The target was the bacterial UDP-N-acetylglucosamine transferase subunit ALG13. Its site was a mostly helical surface, with hydrophobic side chains bordered by charged ones, and the starting binder was a helical miniprotein of 91 residues. Every structure and binding call here came from prediction, with nothing measured.

Target sequence: MIFVAVGTQFPFDRLIRCVDEWAAAQGIEVLAQIATGGYLPKHARYERFMTTEAFNTALQQASLIISHAGMGNIITAIESSKPIIVMNRQYELGEHRNNHQADGLEWMAKLPGVYTAKTCEDLRILLDQHDNLSAGSQLGHERRQRLINFIDQAIRA

Starting binder: DEDEKIMKKIMELAAKKLDKEDLFDFFRILRSNPEMFMELIDEVRKRLKGDKKNLKKLEKLADAHKNMRKRDEKAYKQLVLDAMEKYLINN

Backbone model:
């Protein structure tokens, strides 16, 4: 199952439509949390809002998560060992209040198990390979050492 | 609240010193992996052997983390999540 989550505060019809249109020719189940979105999926199952229990069940059942660029969803995917595709909302399309560029997507793409899509075409390319996307891994030794060094330096300062 | 001030200060300093990938990992550990956080603290404690002043500072940090989680874990996790969005996404 593919689980799509857009958060609870803002709709993300561009993301939902893209996934739903891709799902039309697929044999895999898609469940989408669409919040207040105006686009109603024709092929994916959907809920507007989910209880914490239902959300966690969907995460556990998912083989792939697709999300807006929310830290909560990205953390949860990594800690659940699920691959995640992240798409930014765009201010120019009225999808959020701020005119922020996709700079966040650039560093997020460097995280193990995190994939980024700027456009529907980017997302479709990743979705066509959904079985081959790797989940994130635990903190590597080098990253762990850098955090230890940071704490050490912070205490001594 | 002294514990909150300590945690906000370490998060602010992390944002100045760490690149975004390491900052994400630090915040994720602070929010969701207290066992790993204590492992990081233990390694620093070993480095500070005999350094009474800095060991006291380290224990205040470890205690602040523990106390905030114990007092209200949901509020603590939200505090860290708010910091992550502030420093990693630029609201």
């Amino acid at each position: 199952m593919i689980f799509v989550a857009v958060g609870t505060q803002f709709p993300f019809d561009r993301l939902i439509r893209c996934v739903d249109e891709w799902a039309a020719a697929q044999g895999i189940e898609v469940l989408a949390q669409i919040a207040t979105g105006g686009y109603l999926p024709k092929h994916a199952r959907y809920e507007r809002f989910m209880t914490t229990e239902a959300f966690n069940t969907a995460l556990q059942q998912a083989s792939l998560i697709i999300s807006h660029a929310g830290m909560g969803n990205i953390i949860t995917a990594i800690e659940s060992s699920k691959p995640i595709i992240v798409m930014n909302r765009q201010y120019e399309l009225g999808e959020h209040r701020n005119n922020h560029q996709a700079d966040g997507l650039e560093w997020m793409a460097k995280l193990p198990g995190v994939y980024t899509a700027k456009t529907c075409e980017d997302l479709r390319i990743l979705l066509d390979q959904h079985d081959n996307l790797s989940a994130g891994s635990q903190l590597g030794h080098e990253r762990r050492q850098r955090l230890i060094n940071f704490i050490d330096q912070a205490i001594r300062a | 609240d002294e514990d909150e001030k300590i945690m906000k200060k370490i998060m602010e300093l992390a944002a100045k010193k760490l690149d975004k990938e390491d900052l994400f990992d630090f915040f994720r550990i602070l929010r969701s992996n207290p066992e790993m956080f204590m492992e990081l603290i233990d390694e620093v404690r070993k480095r500070l052997k005999g350094d009474k002043k800095n060991l006291k500072k380290l224990e205040k940090l470890a205690d602040a983390h523990k106390n905030m989680r114990k007092r209200d874990e949901k509020a603590y996790k939200q505090l860290v999540l708010d910091a992550m969005e502030k420093y990693l996404i630029n609201n």

The first mutant was L18H+F37R+L58I. In the binder, loop residue Leu18 had rested on target Phe150, Phe37 had grazed target Ile151, and Leu58 had packed on target Ile155. In summary, it was a large predicted setback. No reliable pose emerged, so any damage from putting polar groups at hydrophobic positions could only be inferred.

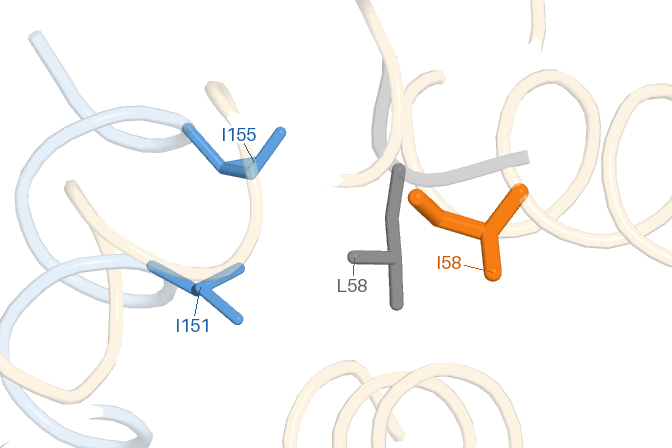
L58I laid onto the earlier design's pose near target Ile151 and Ile155, with the old side chain gray, the new one orange and target residues blue. Only one of the repeated predictions is pictured each time, with dashes for its possible hydrogen bonds; the description keeps to bonds found in a majority of the models.

In I10Q+R47K+I89S, binder Ile10 had touched target Phe150, Arg47 had bonded to target Asn149 and Asp152, and Ile89 had met target Met71. The mutant was flagged as probably indistinguishable from the start. Binder Gln10 and Ser89 made little or no contact, and Lys47 lost the salt bridge but reached the target Arg156 backbone. The lost contacts seemed dispensable.

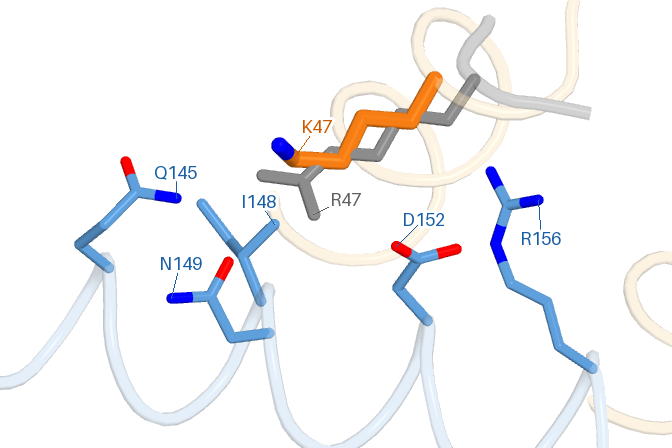
R47K beside target Asn149, Asp152 and Arg156.

E21V+R31Y altered binder helix 2, where Glu21 had formed a salt bridge with target Lys110 and a backbone hydrogen bond to target Arg143, and Arg31 had brushed target Ile75. With it applied, binding was predicted to strengthen. Binder Val21 gave up those bonds but still packed on target Lys110 and Leu111, while Tyr31 settled on target Ile75 and Ser32 gained target Glu79. Added hydrophobic packing may have helped, though neither change was isolated. This became the best design so far.

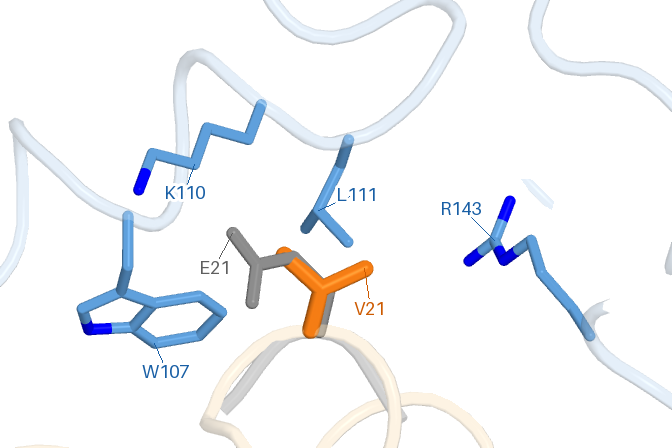
E21V near target Trp107, Lys110, Leu111 and Arg143.

K17P+L18Q+S32F replaced binder Lys17 and Leu18, both on target Phe150, and Ser32, hydrogen-bonded to target Glu79. The computed binding verdict was much worse. Binder Pro17 and Gln18 largely left target Phe150, and Phe32 added packing but could not keep the hydrogen bond. Proline may also have distorted the end of binder helix 1.

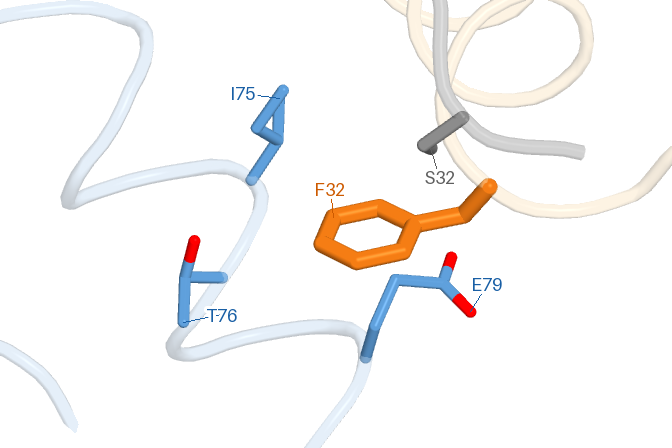
S32F beside target Ile75, Thr76 and Glu79.

In D22S+L40E+D51E, binder Asp22 had paired with target Arg146, Leu40 had covered target Leu147, Ile148 and Ile151, and Asp51 had skimmed target Arg156. The changes did not move predicted binding. Binder Ser22 lost its salt bridge, but Glu40 and Glu51 formed new ones with target Arg144 and Arg156, respectively, perhaps offsetting the losses.

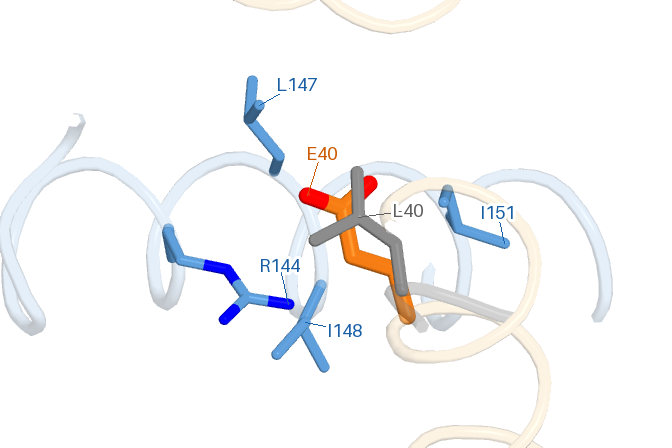
L40E among target Arg144, Leu147, Ile148 and Ile151.

L13E+F27L+R28M changed binder Leu13, on target Phe150; Phe27, without a steady contact; and Arg28, which had lain across target Ile75 and Ile78 and paired with Glu79. The mutant was expected to associate about as readily as the best design so far. Binder Glu13 still met target Phe150, Leu27 made no steady contact, and Met28 kept the packing without the salt bridge. Arginine's aliphatic stem apparently mattered more than its charge.

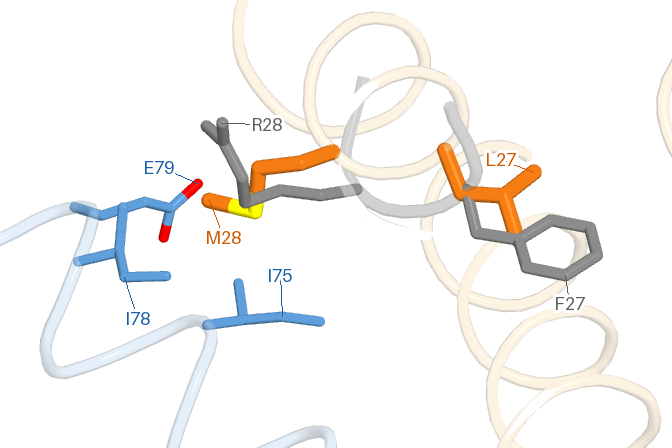
R28M and F27L, with target Ile75, Ile78 and Glu79.

In F24I+R28M+L40I, binder Phe24 had nestled among target Met71, Ile74, Ile75, Ile78, Trp107 and Leu111, while Arg28 and Leu40 had the contacts just described. The summary was a large computed setback. Binder Ile24 reached only target Leu111, whereas Met28 and Ile40 kept their hydrophobic partners. Since R28M had been tolerated before, the underfilled pocket was the likeliest cause.

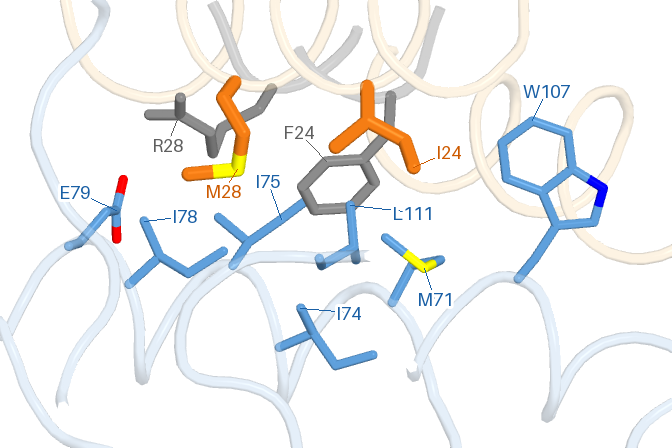
F24I and R28M, with target Met71, Ile74, Ile75, Ile78, Trp107 and Leu111.

V21I+S32K enlarged binder Val21, on target Lys110 and Leu111, and Ser32, bonded to target Glu79. It was flagged as probably looser than the best design so far. Binder Ile21 lost target Lys110, and Lys32 packed near target Glu79 without bonding to it. Either loss could have contributed.

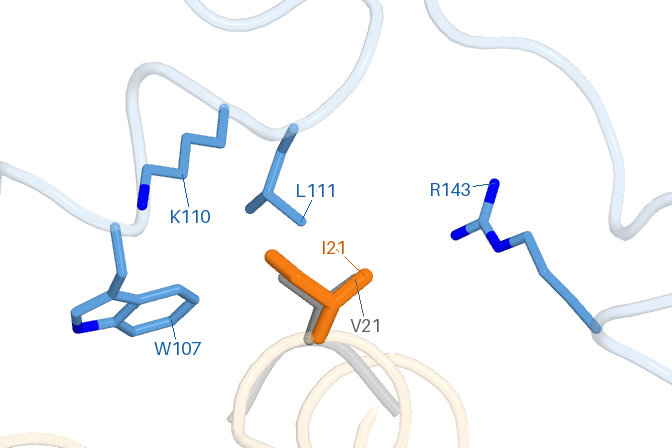
V21I near target Lys110 and Leu111.

L81R+L88Y lay in binder helix 5, where Leu81 had grazed target Met71 and Leu88 had packed on target Trp107. With these changes, binding was expected to weaken. Binder Arg81 found no steady partner, Tyr88 added target Met71, and Ser32 lost its hydrogen bond. A charge beside this hydrophobic patch, or crowding by the ring, might have been responsible.

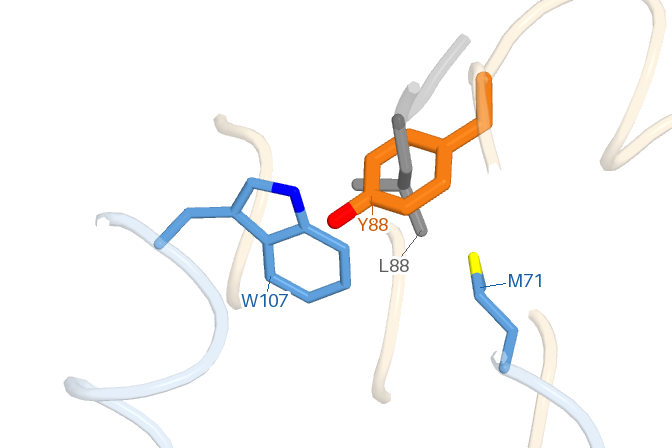
L88Y beside target Met71 and Trp107.

In D25L+K57Q+E85R, binder Asp25 had paired with target Arg143, Lys57 had hydrogen-bonded to the backbone of target Ile155 and Ala157, and Glu85 had no steady contact. The modelled verdict was worse binding. Binder Leu25 and Gln57 packed but lost those polar bonds, and Arg85 found no partner. Binder Phe24 also slipped off target Trp107, suggesting a disturbed helix 2 fit.

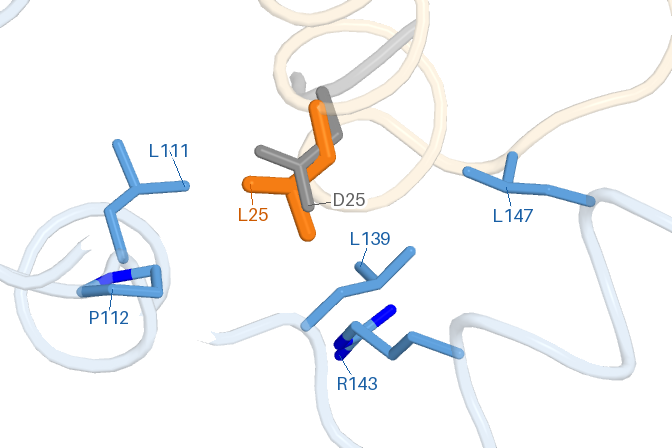
D25L near target Pro112, Leu139 and Arg143.

K20D+M84W+L88M changed binder Lys20 and Leu88, both on target Trp107, and Met84, on target Met71 and Ile75. The combination impaired predicted binding. Binder Asp20 gained a salt bridge with target Lys110, Trp84 traded target Ile75 for Trp107, and Met88 kept its partner. These contacts did not readily explain the decline.

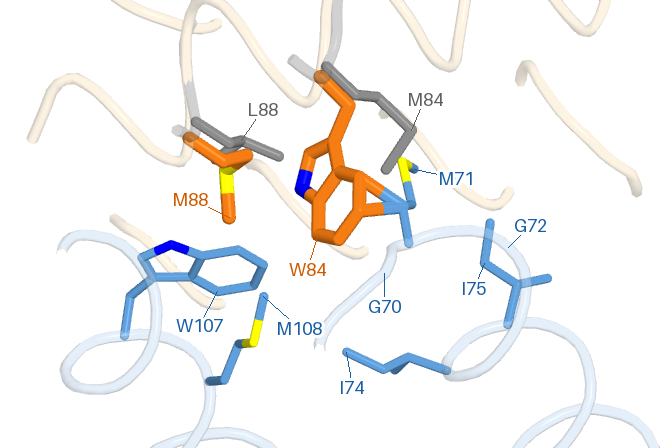
M84W and L88M around target Met71, Ile75 and Trp107.

R28G+L58H replaced binder Arg28, on target Ile75, Ile78 and Glu79, and Leu58, on target Ile155. The mutant was predicted to associate less readily than the best design so far. Binder Gly28 made only faint contact, and His58 stayed on target Ile155 while Lys57 lost its bond to that backbone. Glycine plausibly cost both packing and helix stability.

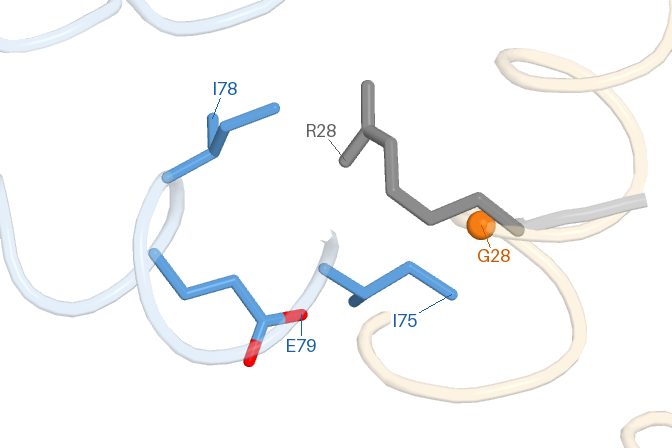
R28G opposite target Ile75, Ile78 and Glu79.

R28G+Y31M+S32R altered binder Arg28 again, along with Tyr31, on target Ile75, and Ser32, on target Glu79. In summary, it was a predicted setback. Binder Met31 kept its contact and Arg32 formed a salt bridge with target Glu79, but Gly28 hardly reached the surface. Charge pairing seemingly could not replace the missing packing.

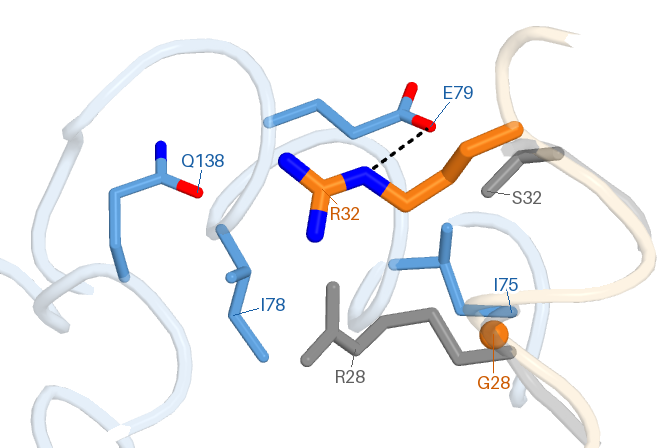
S32R and R28G, with target Ile75, Ile78 and Glu79.

F24W+L88I changed binder Phe24, in its hydrophobic pocket, and Leu88, on target Trp107. It was flagged as probably far looser than the best design so far. Both new residues kept the same partners, so the contacts offered little explanation. Tryptophan may have overfilled the pocket, or branched isoleucine may have fitted the helix poorly.

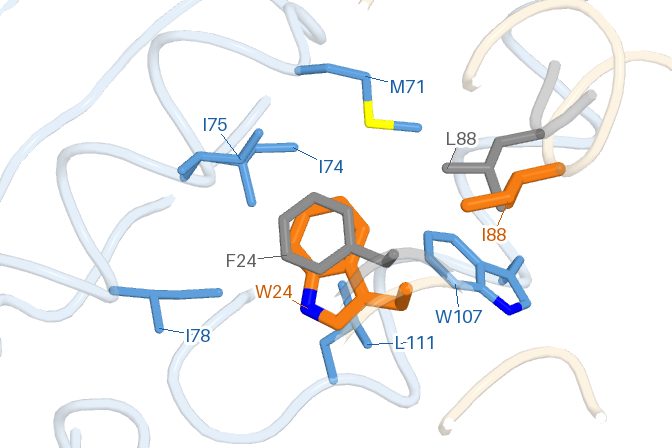
F24W and L88I among target Met71, Ile74, Ile75, Ile78, Trp107 and Leu111.

In R28M+M36E+L81Y, binder Arg28 had spanned target Ile75, Ile78 and Glu79, while Met36 and Leu81 had only brushed target Arg144 and Met71, respectively. With the changes applied, binding was predicted to strengthen. Binder Met28 kept both isoleucines, Glu36 formed a salt bridge with target Arg144, and Tyr81 packed on target Met71 and Ile75. Firming up two marginal contacts probably helped, although no change was tested alone. This became the best design so far.

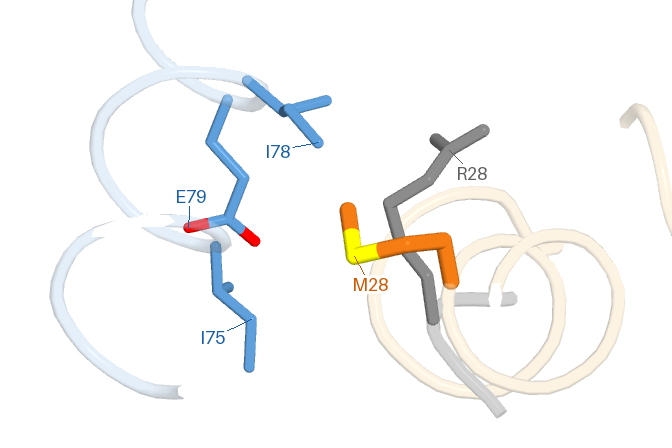
R28M beside target Ile75, Ile78 and Glu79.

In R47K+I89F, binder Arg47 had bonded to target Gln145, Asn149, Asp152 and Arg156, and Ile89 had touched target Met71. The computed binding verdict was steady. Binder Lys47 kept only the backbone bond. Phe89 spread onto target Ile74, Trp107 and Met108, but binder Phe24 and Leu88 lost target Met71, so gains and losses may have cancelled.

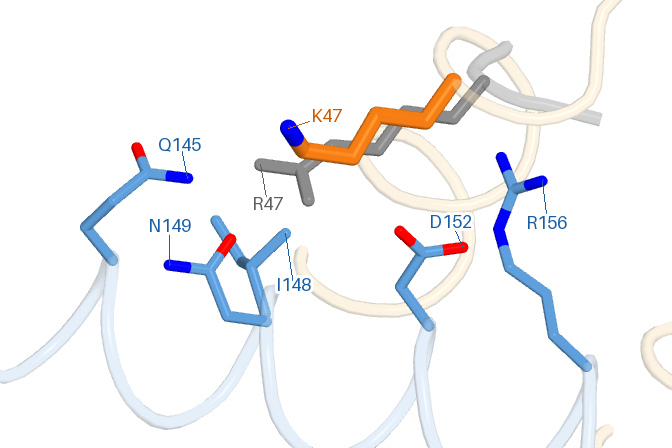
R47K among target Gln145, Asn149, Asp152 and Arg156.

I10A+K57Y replaced binder Ile10, on target Phe150, and Lys57, bonded to the target's terminal backbone. The pair did not shift predicted binding. Binder Ala10 nearly lost contact, and Tyr57 packed on target Ile155 without hydrogen bonds. Those bonds therefore seemed optional, pointing toward D25L as the earlier liability.

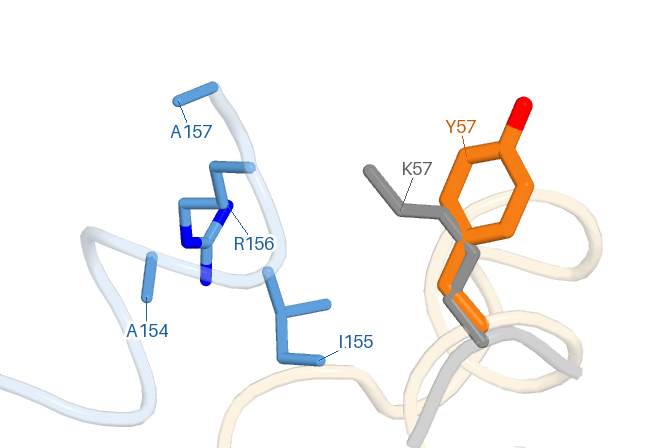
K57Y near target Ile155 and Ala157.

The best design overall carried E21V+R28M+R31Y+M36E+L81Y. It was predicted to bind far better than the start, with a confidently modelled interface.

Final binder: DEDEKIMKKIMELAAKKLDKVDLFDFFMILYSNPEEFMELIDEVRKRLKGDKKNLKKLEKLADAHKNMRKRDEKAYKQLVYDAMEKYLINN

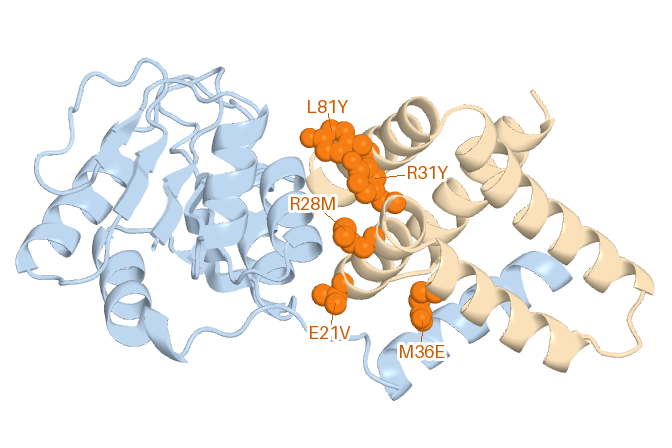
The final complex, with the target pale blue, the binder pale orange and side chains that differ from the start as orange spheres.

The predictions favored a binder that covered two hydrophobic patches, though with changes always grouped, each preference remained an inference. Around target Met71, Ile75 and Trp107, they favored phenylalanine at binder position 24, a long packing side chain at 28, tyrosines at 31 and 81, Met84 and Leu88, with compact Val21 and Ser32 at the edges. Around target Phe150, Ile151 and Ile155, they favored keeping binder Leu18 and Leu58. Acidic side chains at binder positions 25 and 36 suited target Arg143 and Arg144, while binder positions 10, 47 and 89 were tolerant. The changes to avoid were resizing binder Phe24, glycine at 28, proline at 17, polar residues at 18 and bulk at 32, and an extra salt bridge alone did not ensure better predicted binding.